Student: Which surface of the target does this binder cover? The target is an HTH hxlR-type domain-containing protein from Pseudomonadota, and the binder is a 73-residue minibinder.

Target sequence: MDGLLRLISGPWTTFILWQMSQVEKIRFGELKRAVPGISSRVLTERLRKLEGAGLVHREYVPTVPPQVSYSLTKEGWMLRGVLEQMNDVAHKLGLNVPCHMSNSKDAA

Starting binder: SEKKEELVEELVAAAENVREELVKILREIIESESEEKYEKRIEGIMDILRELFEEFFDLLILAIRKAEEEEKE

Computed backbone of the complex, before any changes:
């Protein structure tokens, strides 16, 4: 039951895609911090599904130490509009979708 | 309960709009590629779009339940 409640309590796929739509590319740790409450196991599983669907691109950068980055593909970016609609609805309902937490900037 | 009825109507409209956009995106992806390898990927794309809609619908259900709780006390 606890596992089911954790799954129900977060729109993981929506949150992940939303955060990736805010930047050109992002590392695993950065993305995990941007989606509060997500486990490394769930994030890994979701990223694999998104990559397999061709919506997310995984890039290996051969630096020292090596860096792995994630970005939206062309098809992934096509989701931006619907993600914005979902975010607008969540905001209107007082059910904020985690993003960059820019309410202080909107105070103008 | 009049406020709840207005909320439900608004949420149904939001769900319909999101559904229409997701279907439009799926159609655009399918039409933009006519490669044979694409057929294996389309199932994954459909699964992801289904997940997005389910997650959005769960959000709407939570909003309705919150409104019901406020009504009762």
């Amino acid at each position: 039951m606890d596992g089911l409640l954790r799954l129900i309590s977060g729109p993981w796929t929506t949150f992940i895609l939303w955060q990736m739509s805010q930047v050109e590319k992002i590392r695993f740790g950065e993305l995990k911090r941007a989606v509060p409450g997500i486990s490394s196991r769930v994030l890994t599983e979701r990223l694999r599904k998104l990559e397999g669907a061709g919506l997310v691109h995984r890039e290996y950068v051969p630096t020292v130490p090596p860096q792995v980055s994630y970005s939206l593909t062309k098809e992934g970016w096509m989701l931006r509009g619907v993600l914005e609609q979902m975010n607008d609805v969540a905001h209107k309902l007082g059910l904020n979708v985690p993003c960059h937490m820019s309410n202080s900037k909107d105070a103008a | 309960s009049e406020k709840k009825e207005e909320l439900v109507e608004e949420l149904v409209a939001a769900a319909e709009n999101v559904r229409e956009e997701l279907v439009k995106i799926l159609r655009e992806i399918i039409e933009s590629e006519s490669e044979e390898k694409y057929e294996k990927r389309i199932e994954g794309i459909m699964d992801i779009l289904r997940e997005l809609f389910e997650e959005f619908f769960d959000l709407l259900i939570l909003a309705i339940r919150k409104a019901e709780e406020e009504e009762k006390e």

Tutor: It covers a mostly helical, largely hydrophobic surface formed by target residues P11 to L17, K49 to L55 and E75 to L95. Binder helix 1 follows the last stretch, while helix 2 reaches all three. All structures and effects on binding here are computed, not measured. Each candidate is compared with its parent, the best design so far.

Student: What does E55Q do? Binder E55, in helix 2, lies against target P11 and T13 and hydrogen-bonds to the backbone and side chains of T13 and T14.

Tutor: The modelled interface deteriorates sharply. Glutamine still reaches target P11 and bonds to T14, but loses T13. A charged carboxylate probably suits these clustered hydrogen-bond donors better than a neutral amide does.

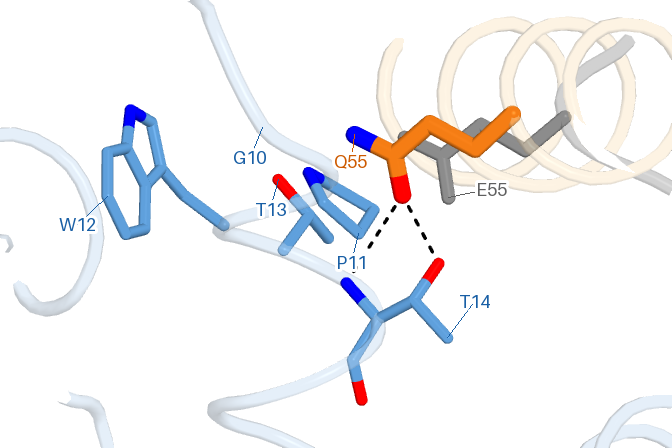
E55Q beside target G10 to T14, with the old side chain gray, the new one orange and target residues blue. Each close-up shows one of several predicted models, with close polar atoms joined by dashes; some don't hold up in repeat predictions, and the text doesn't count them.

Student: And E55T, at that same hydrogen-bonding position?

Tutor: It underperforms badly in silico. Threonine touches target P11 and M86 but makes none of the glutamate's hydrogen bonds, presumably because it is too short.

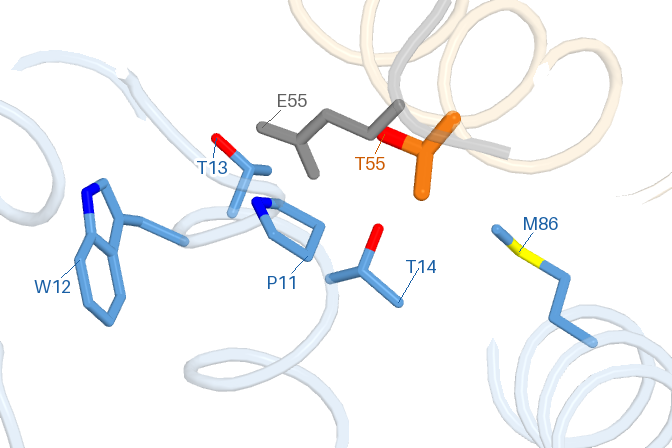
E55T with target P11, T13, T14 and M86.

Student: What about I48A with L60F, both in helix 2? I48 nestles among target K49, L50 and L55, whereas L60 only grazes V89 and L93.

Tutor: This candidate falls far below the parent, and the prediction cannot place it reliably. Alanine may leave a hydrophobic hollow unfilled, though the mutations cannot be judged separately.

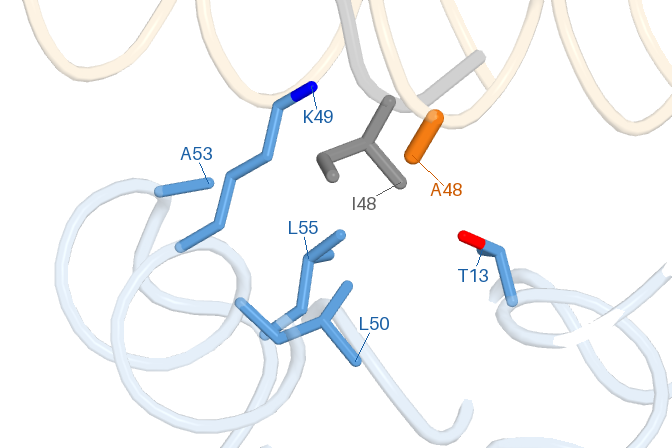
I48A among target K49, L50, A53 and L55.

Student: Suppose A14K, L22G and F56V come together. In helix 1, A14 meets target V89 and L22 meets V82; in helix 2, F56 covers target M86 and V89.

Tutor: The modelled interface deteriorates severely, leaving no dependable binding mode. Charge at a hydrophobic contact, glycine in a helix and loss of an aromatic ring could each contribute.

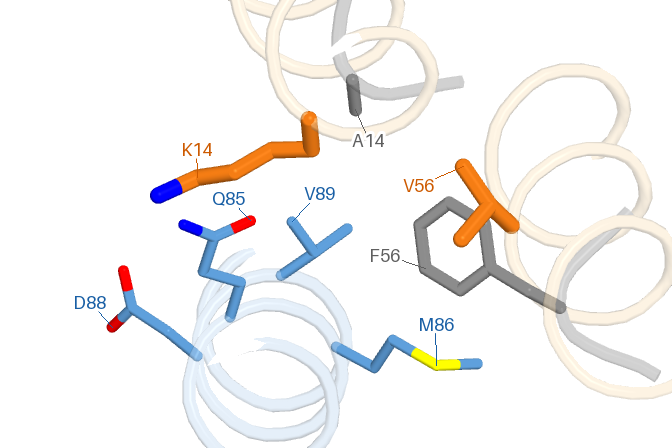
A14K and F56V near target Q85, M86, D88 and V89.

Student: How do L22V and L52M fare? L22 rests on target V82, and L52, in helix 2, on target T13, T14, L17 and L79.

Tutor: They underperform by a wide margin in silico. V22 hardly reaches target V82, while M52 keeps target L17 but trades its other partners for L83 and M86. Leucine's shape may fit better at either site or both.

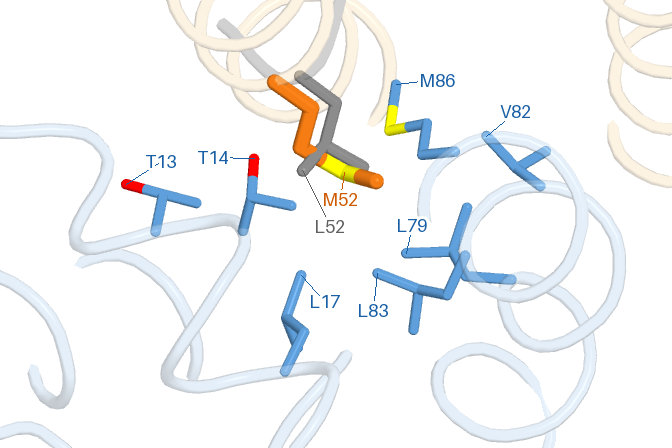
L52M amid target T13, T14, L17, L79, L83 and M86.

Student: What happens with N17L? This helix 1 asparagine just brushes target Q85.

Tutor: The modelled interface deteriorates greatly. Leucine also just brushes Q85. Elsewhere, binder E55 loses its hydrogen bond to the target T13 side chain and other polar contacts appear, but nothing local explains so large a drop.

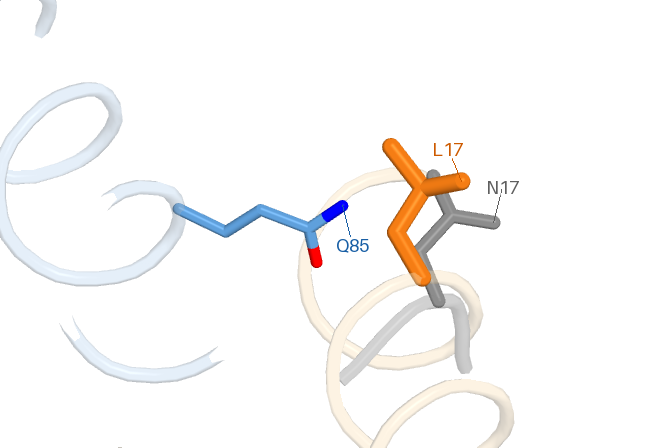
N17L next to target Q85.

Student: What of I29H, L52H and E55N? I29, in helix 1, contacts target E75 and M78; L52 and E55 both engage target T13 and T14.

Tutor: The candidate heavily underperforms in silico, and its placement is uncertain. Histidines may be too polar for these sites, and asparagine lacks glutamate's reach and charge.

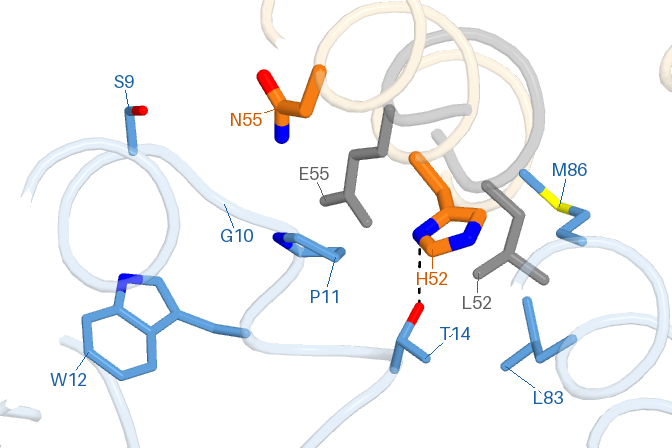
L52H and E55N near target P11, T14, L83 and M86.

Student: And I25T? That helix 1 isoleucine leans on target M78, L79 and V82.

Tutor: The modelled interface improves, and this becomes the parent. Threonine retains target M78 and L79. Binder E21 now meets target G81 and Q85, and binder R41 forms a salt bridge with target E75, although some other contacts go. The smaller side chain may let the helices settle differently.

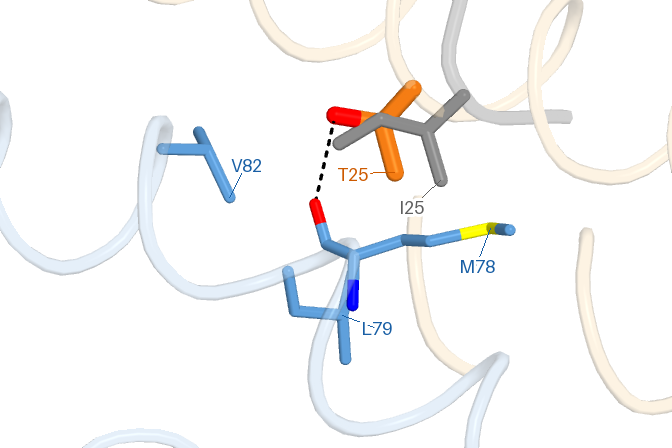
I25T facing target M78, L79 and V82.

Student: What do E21L, R41Y and K66R do? E21, in helix 1, touches target G81, V82 and Q85. In helix 2, R41 bonds to target E75 and the G54 backbone, and K66 skims target G94.

Tutor: Together they outperform the parent in silico, and all are carried forward. L21 sits on target V82 and Q85, Y41 lies across target G52, A53 and G54, and R66 reaches target L95. Leucine plausibly suits the valine, and a flat ring the exposed backbone, but this candidate cannot apportion the credit.

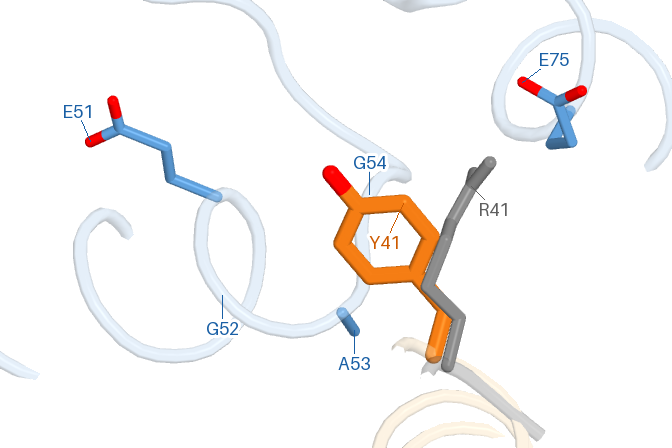
R41Y with target G52, A53, G54 and E75.

Student: How about A14Y, V18L and K24R, all in helix 1? A14 contacts target V89, V18 contacts M86, and K24 has no consistent partner.

Tutor: There is a large deterioration in the modelled interface. Y14 spreads over target V82, Q85, M86 and V89, L18 moves to V82, and R24 finds M78. However, the binder shifts, and its L21 loses target V82 and Q85. The added bulk probably displaces the helix.

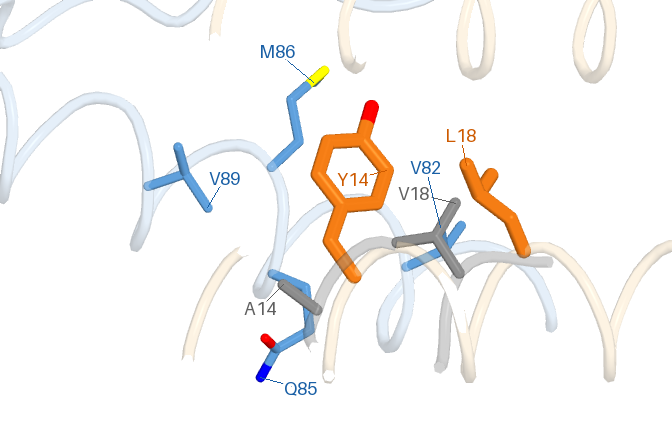
A14Y and V18L, with the old binder overlaid on the new, beside target V82, Q85, M86 and V89.

Student: And E33K, Y41T and E55L? E33, in the binder's loop, sits against the like-charged target E75. Y41 covers target G52 to G54, and E55 bonds to target W12, T13 and T14.

Tutor: This set underperforms drastically in silico, with no trustworthy arrangement of the complex. Leucine's side chain cannot hydrogen-bond, so the earlier results make E55L a suspect, though the others may contribute.

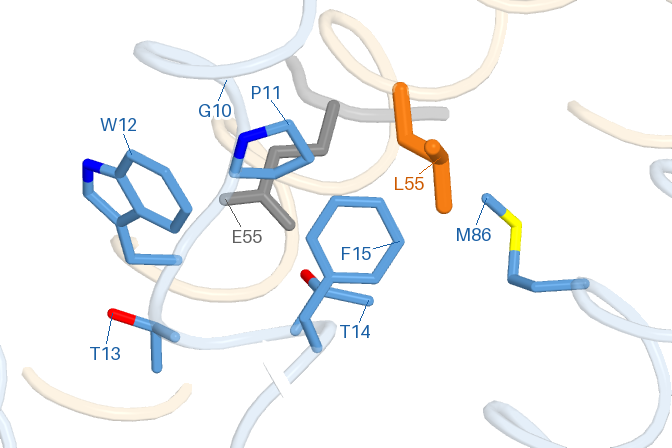
E55L beside target G10 to F15 and M86.

Student: What does I45V change? I45, in helix 2, rests against target A53.

Tutor: The modelled interface holds about level, and the parent stays. Valine only grazes A53, suggesting that this contact contributes little.

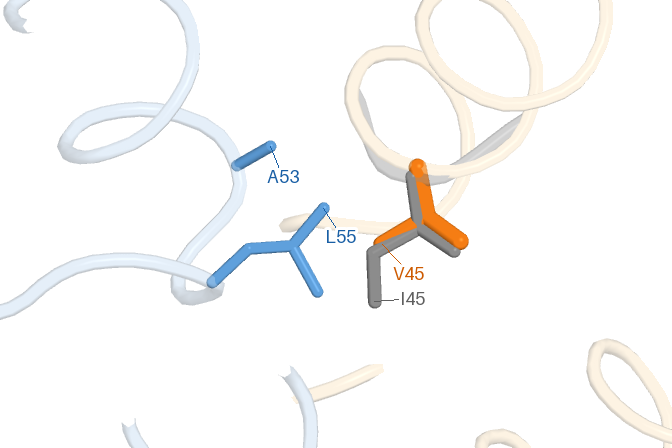
I45V near target A53 and L55.

Student: What about E28R, L52F and L60N? L52 fits against target T13, T14 and L17. E28, in helix 1, scarcely meets target M78, and L60 is similarly marginal at V89 and L93.

Tutor: The candidate greatly underperforms in silico and cannot be positioned with confidence. Phenylalanine may crowd the leucine's site, but its effect is not isolated.

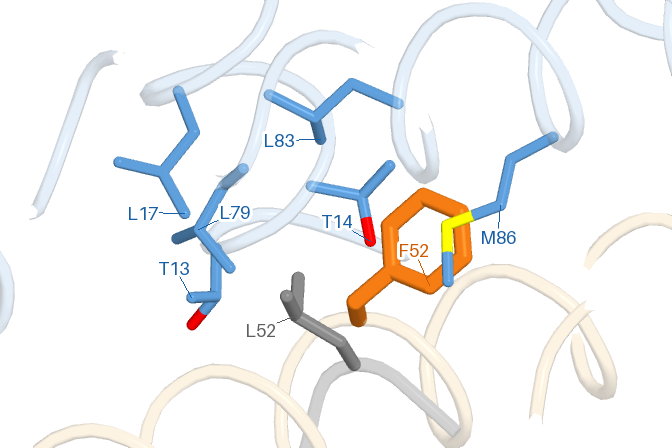
L52F, overlaid on the parent complex, among target T13, T14, L17 and L79.

Student: How do E33I and L59M fare? E33 adjoins target E75, and L59, in helix 2, contacts target A90 and L95.

Tutor: The modelled interface improves, so both enter the parent. I33 still touches target E75 and M59 keeps A90 and L95, while binder T25 loses target M78. Relief of charge repulsion is a plausible reason, as is a better fit by the flexible methionine.

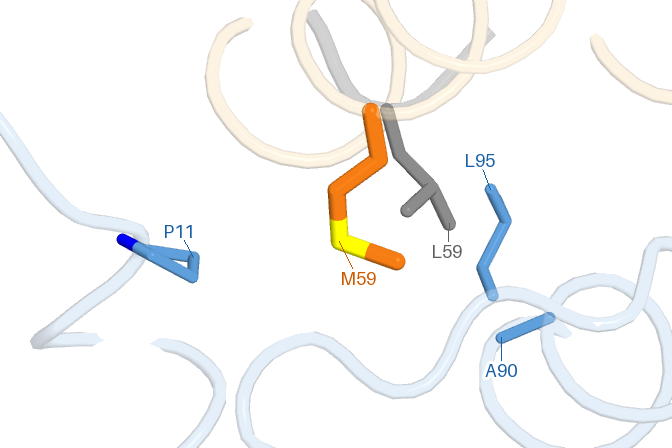
L59M with target P11, A90 and L95.

Student: What if Y41R restores arginine where tyrosine covers target G52, A53 and G54?

Tutor: It underperforms in silico. Of those residues, arginine keeps only G54. This single mutation supports the idea that the ring's broad contact is useful in itself.

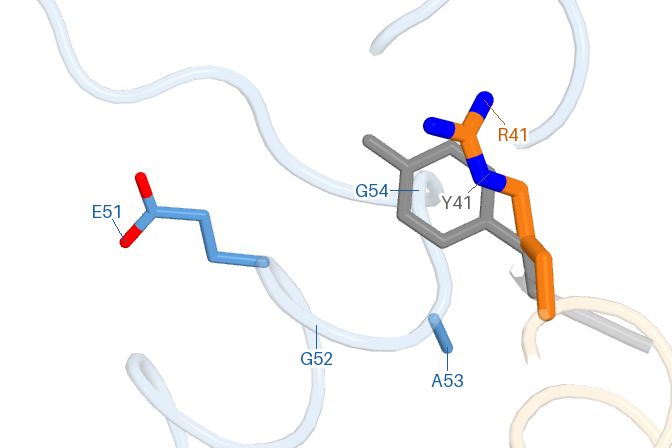
Y41R beside target E51 to G54.

Student: And L21P with F56R? L21 lies on target V82 and Q85, and F56 on target M86 and V89.

Tutor: The modelled interface deteriorates steeply, and no convincing binding mode emerges. Proline probably distorts helix 1, and arginine would bring charge onto a hydrophobic patch; either might suffice.

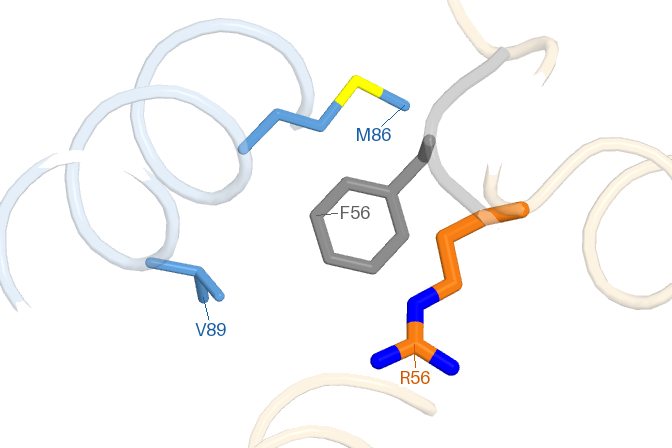
F56R, overlaid on the parent complex, near target M86 and V89.

Student: What of V18W, L21G and I29S? V18 meets target M86, L21 meets V82 and Q85, and I29 meets M78.

Tutor: In silico they underperform severely, leaving the binder's position unresolved. Tryptophan may be too large, while glycine and serine remove hydrophobic surface from helix 1.

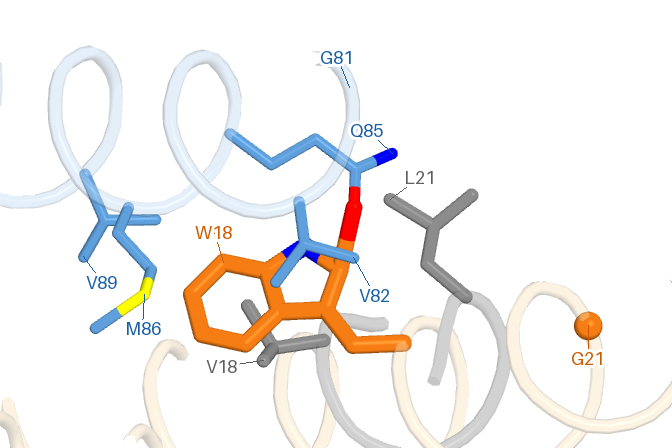
V18W and L21G facing target V82, Q85, M86 and V89.

Student: What does L22F do alone, where leucine touches target V82?

Tutor: The modelled interface deteriorates. Phenylalanine still contacts V82 and binder M59 gains target V89, but binder V18 loses target M86. Perhaps the ring nudges helix 1 out of its fit.

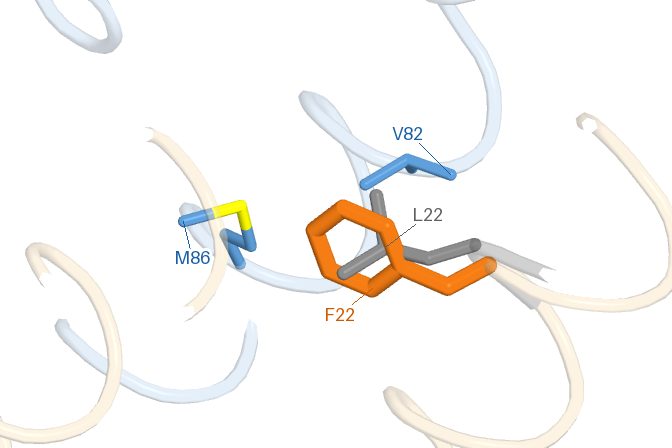
L22F with target V82 and M86.

Student: And L22Y with I29L? L22 sits on target V82, and I29 on target M78.

Tutor: The pair falls far short of the parent in silico. Y22 makes little contact with target V82, even though L29 touches target E75 as well as M78. An aromatic ring may again fit poorly at position 22, but I29L could share the blame.

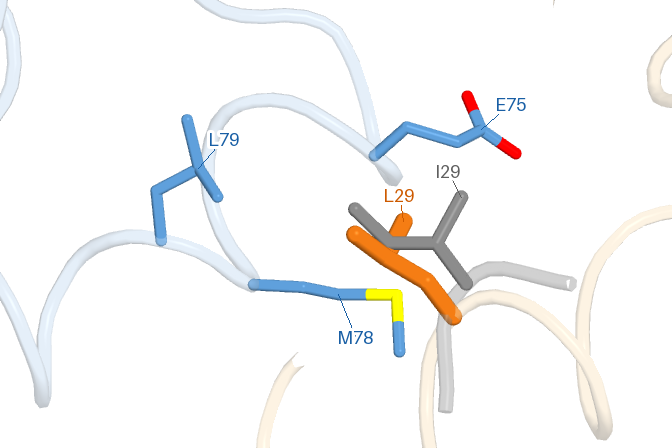
I29L near target E75, M78 and L79.

Student: Which design comes out best overall?

Tutor: The one carrying E21L, I25T, E33I, R41Y, L59M and K66R. It far outperforms the starting binder in silico, and its interface is predicted with confidence.

Final binder: SEKKEELVEELVAAAENVRELLVKTLREIIESISEEKYEKYIEGIMDILRELFEEFFDMLILAIRRAEEEEKE

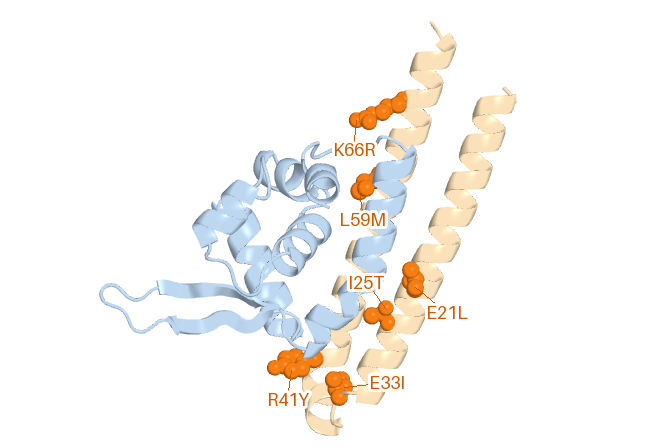
The final complex, with the target pale blue, the binder pale orange and side chains that differ from the start as orange spheres.

Student: So what does this target want from a binder?

Tutor: The predictions favor a polar anchor within a closely fitted hydrophobic face. The anchor is binder E55, bonding to the backbone of target W12 to T14 and to the threonine hydroxyls; even glutamine substitutes poorly. Binder D47 and E51 pair with target K49, though their importance is untested.

On helix 2, the favored design has aliphatic I48 and L52, aromatic F56 over target M86 and V89, and M59 by target A90 and L95. Tyrosine is preferred to arginine at binder position 41, while position 45 tolerates valine. On helix 1, it has small A14 and T25, with mid-sized hydrophobic side chains at 11, 18, 21, 22 and 29 along target M78 to L93. Loop position 33 is uncharged beside target E75.

The predictions argue against replacing binder E55, putting a ring at 22 or putting leucine at 17. Less certainly, since those mutations come in combinations, they disfavor extra bulk at 14 and 18, replacing I48, L52 or F56, and glycine or proline within the helices.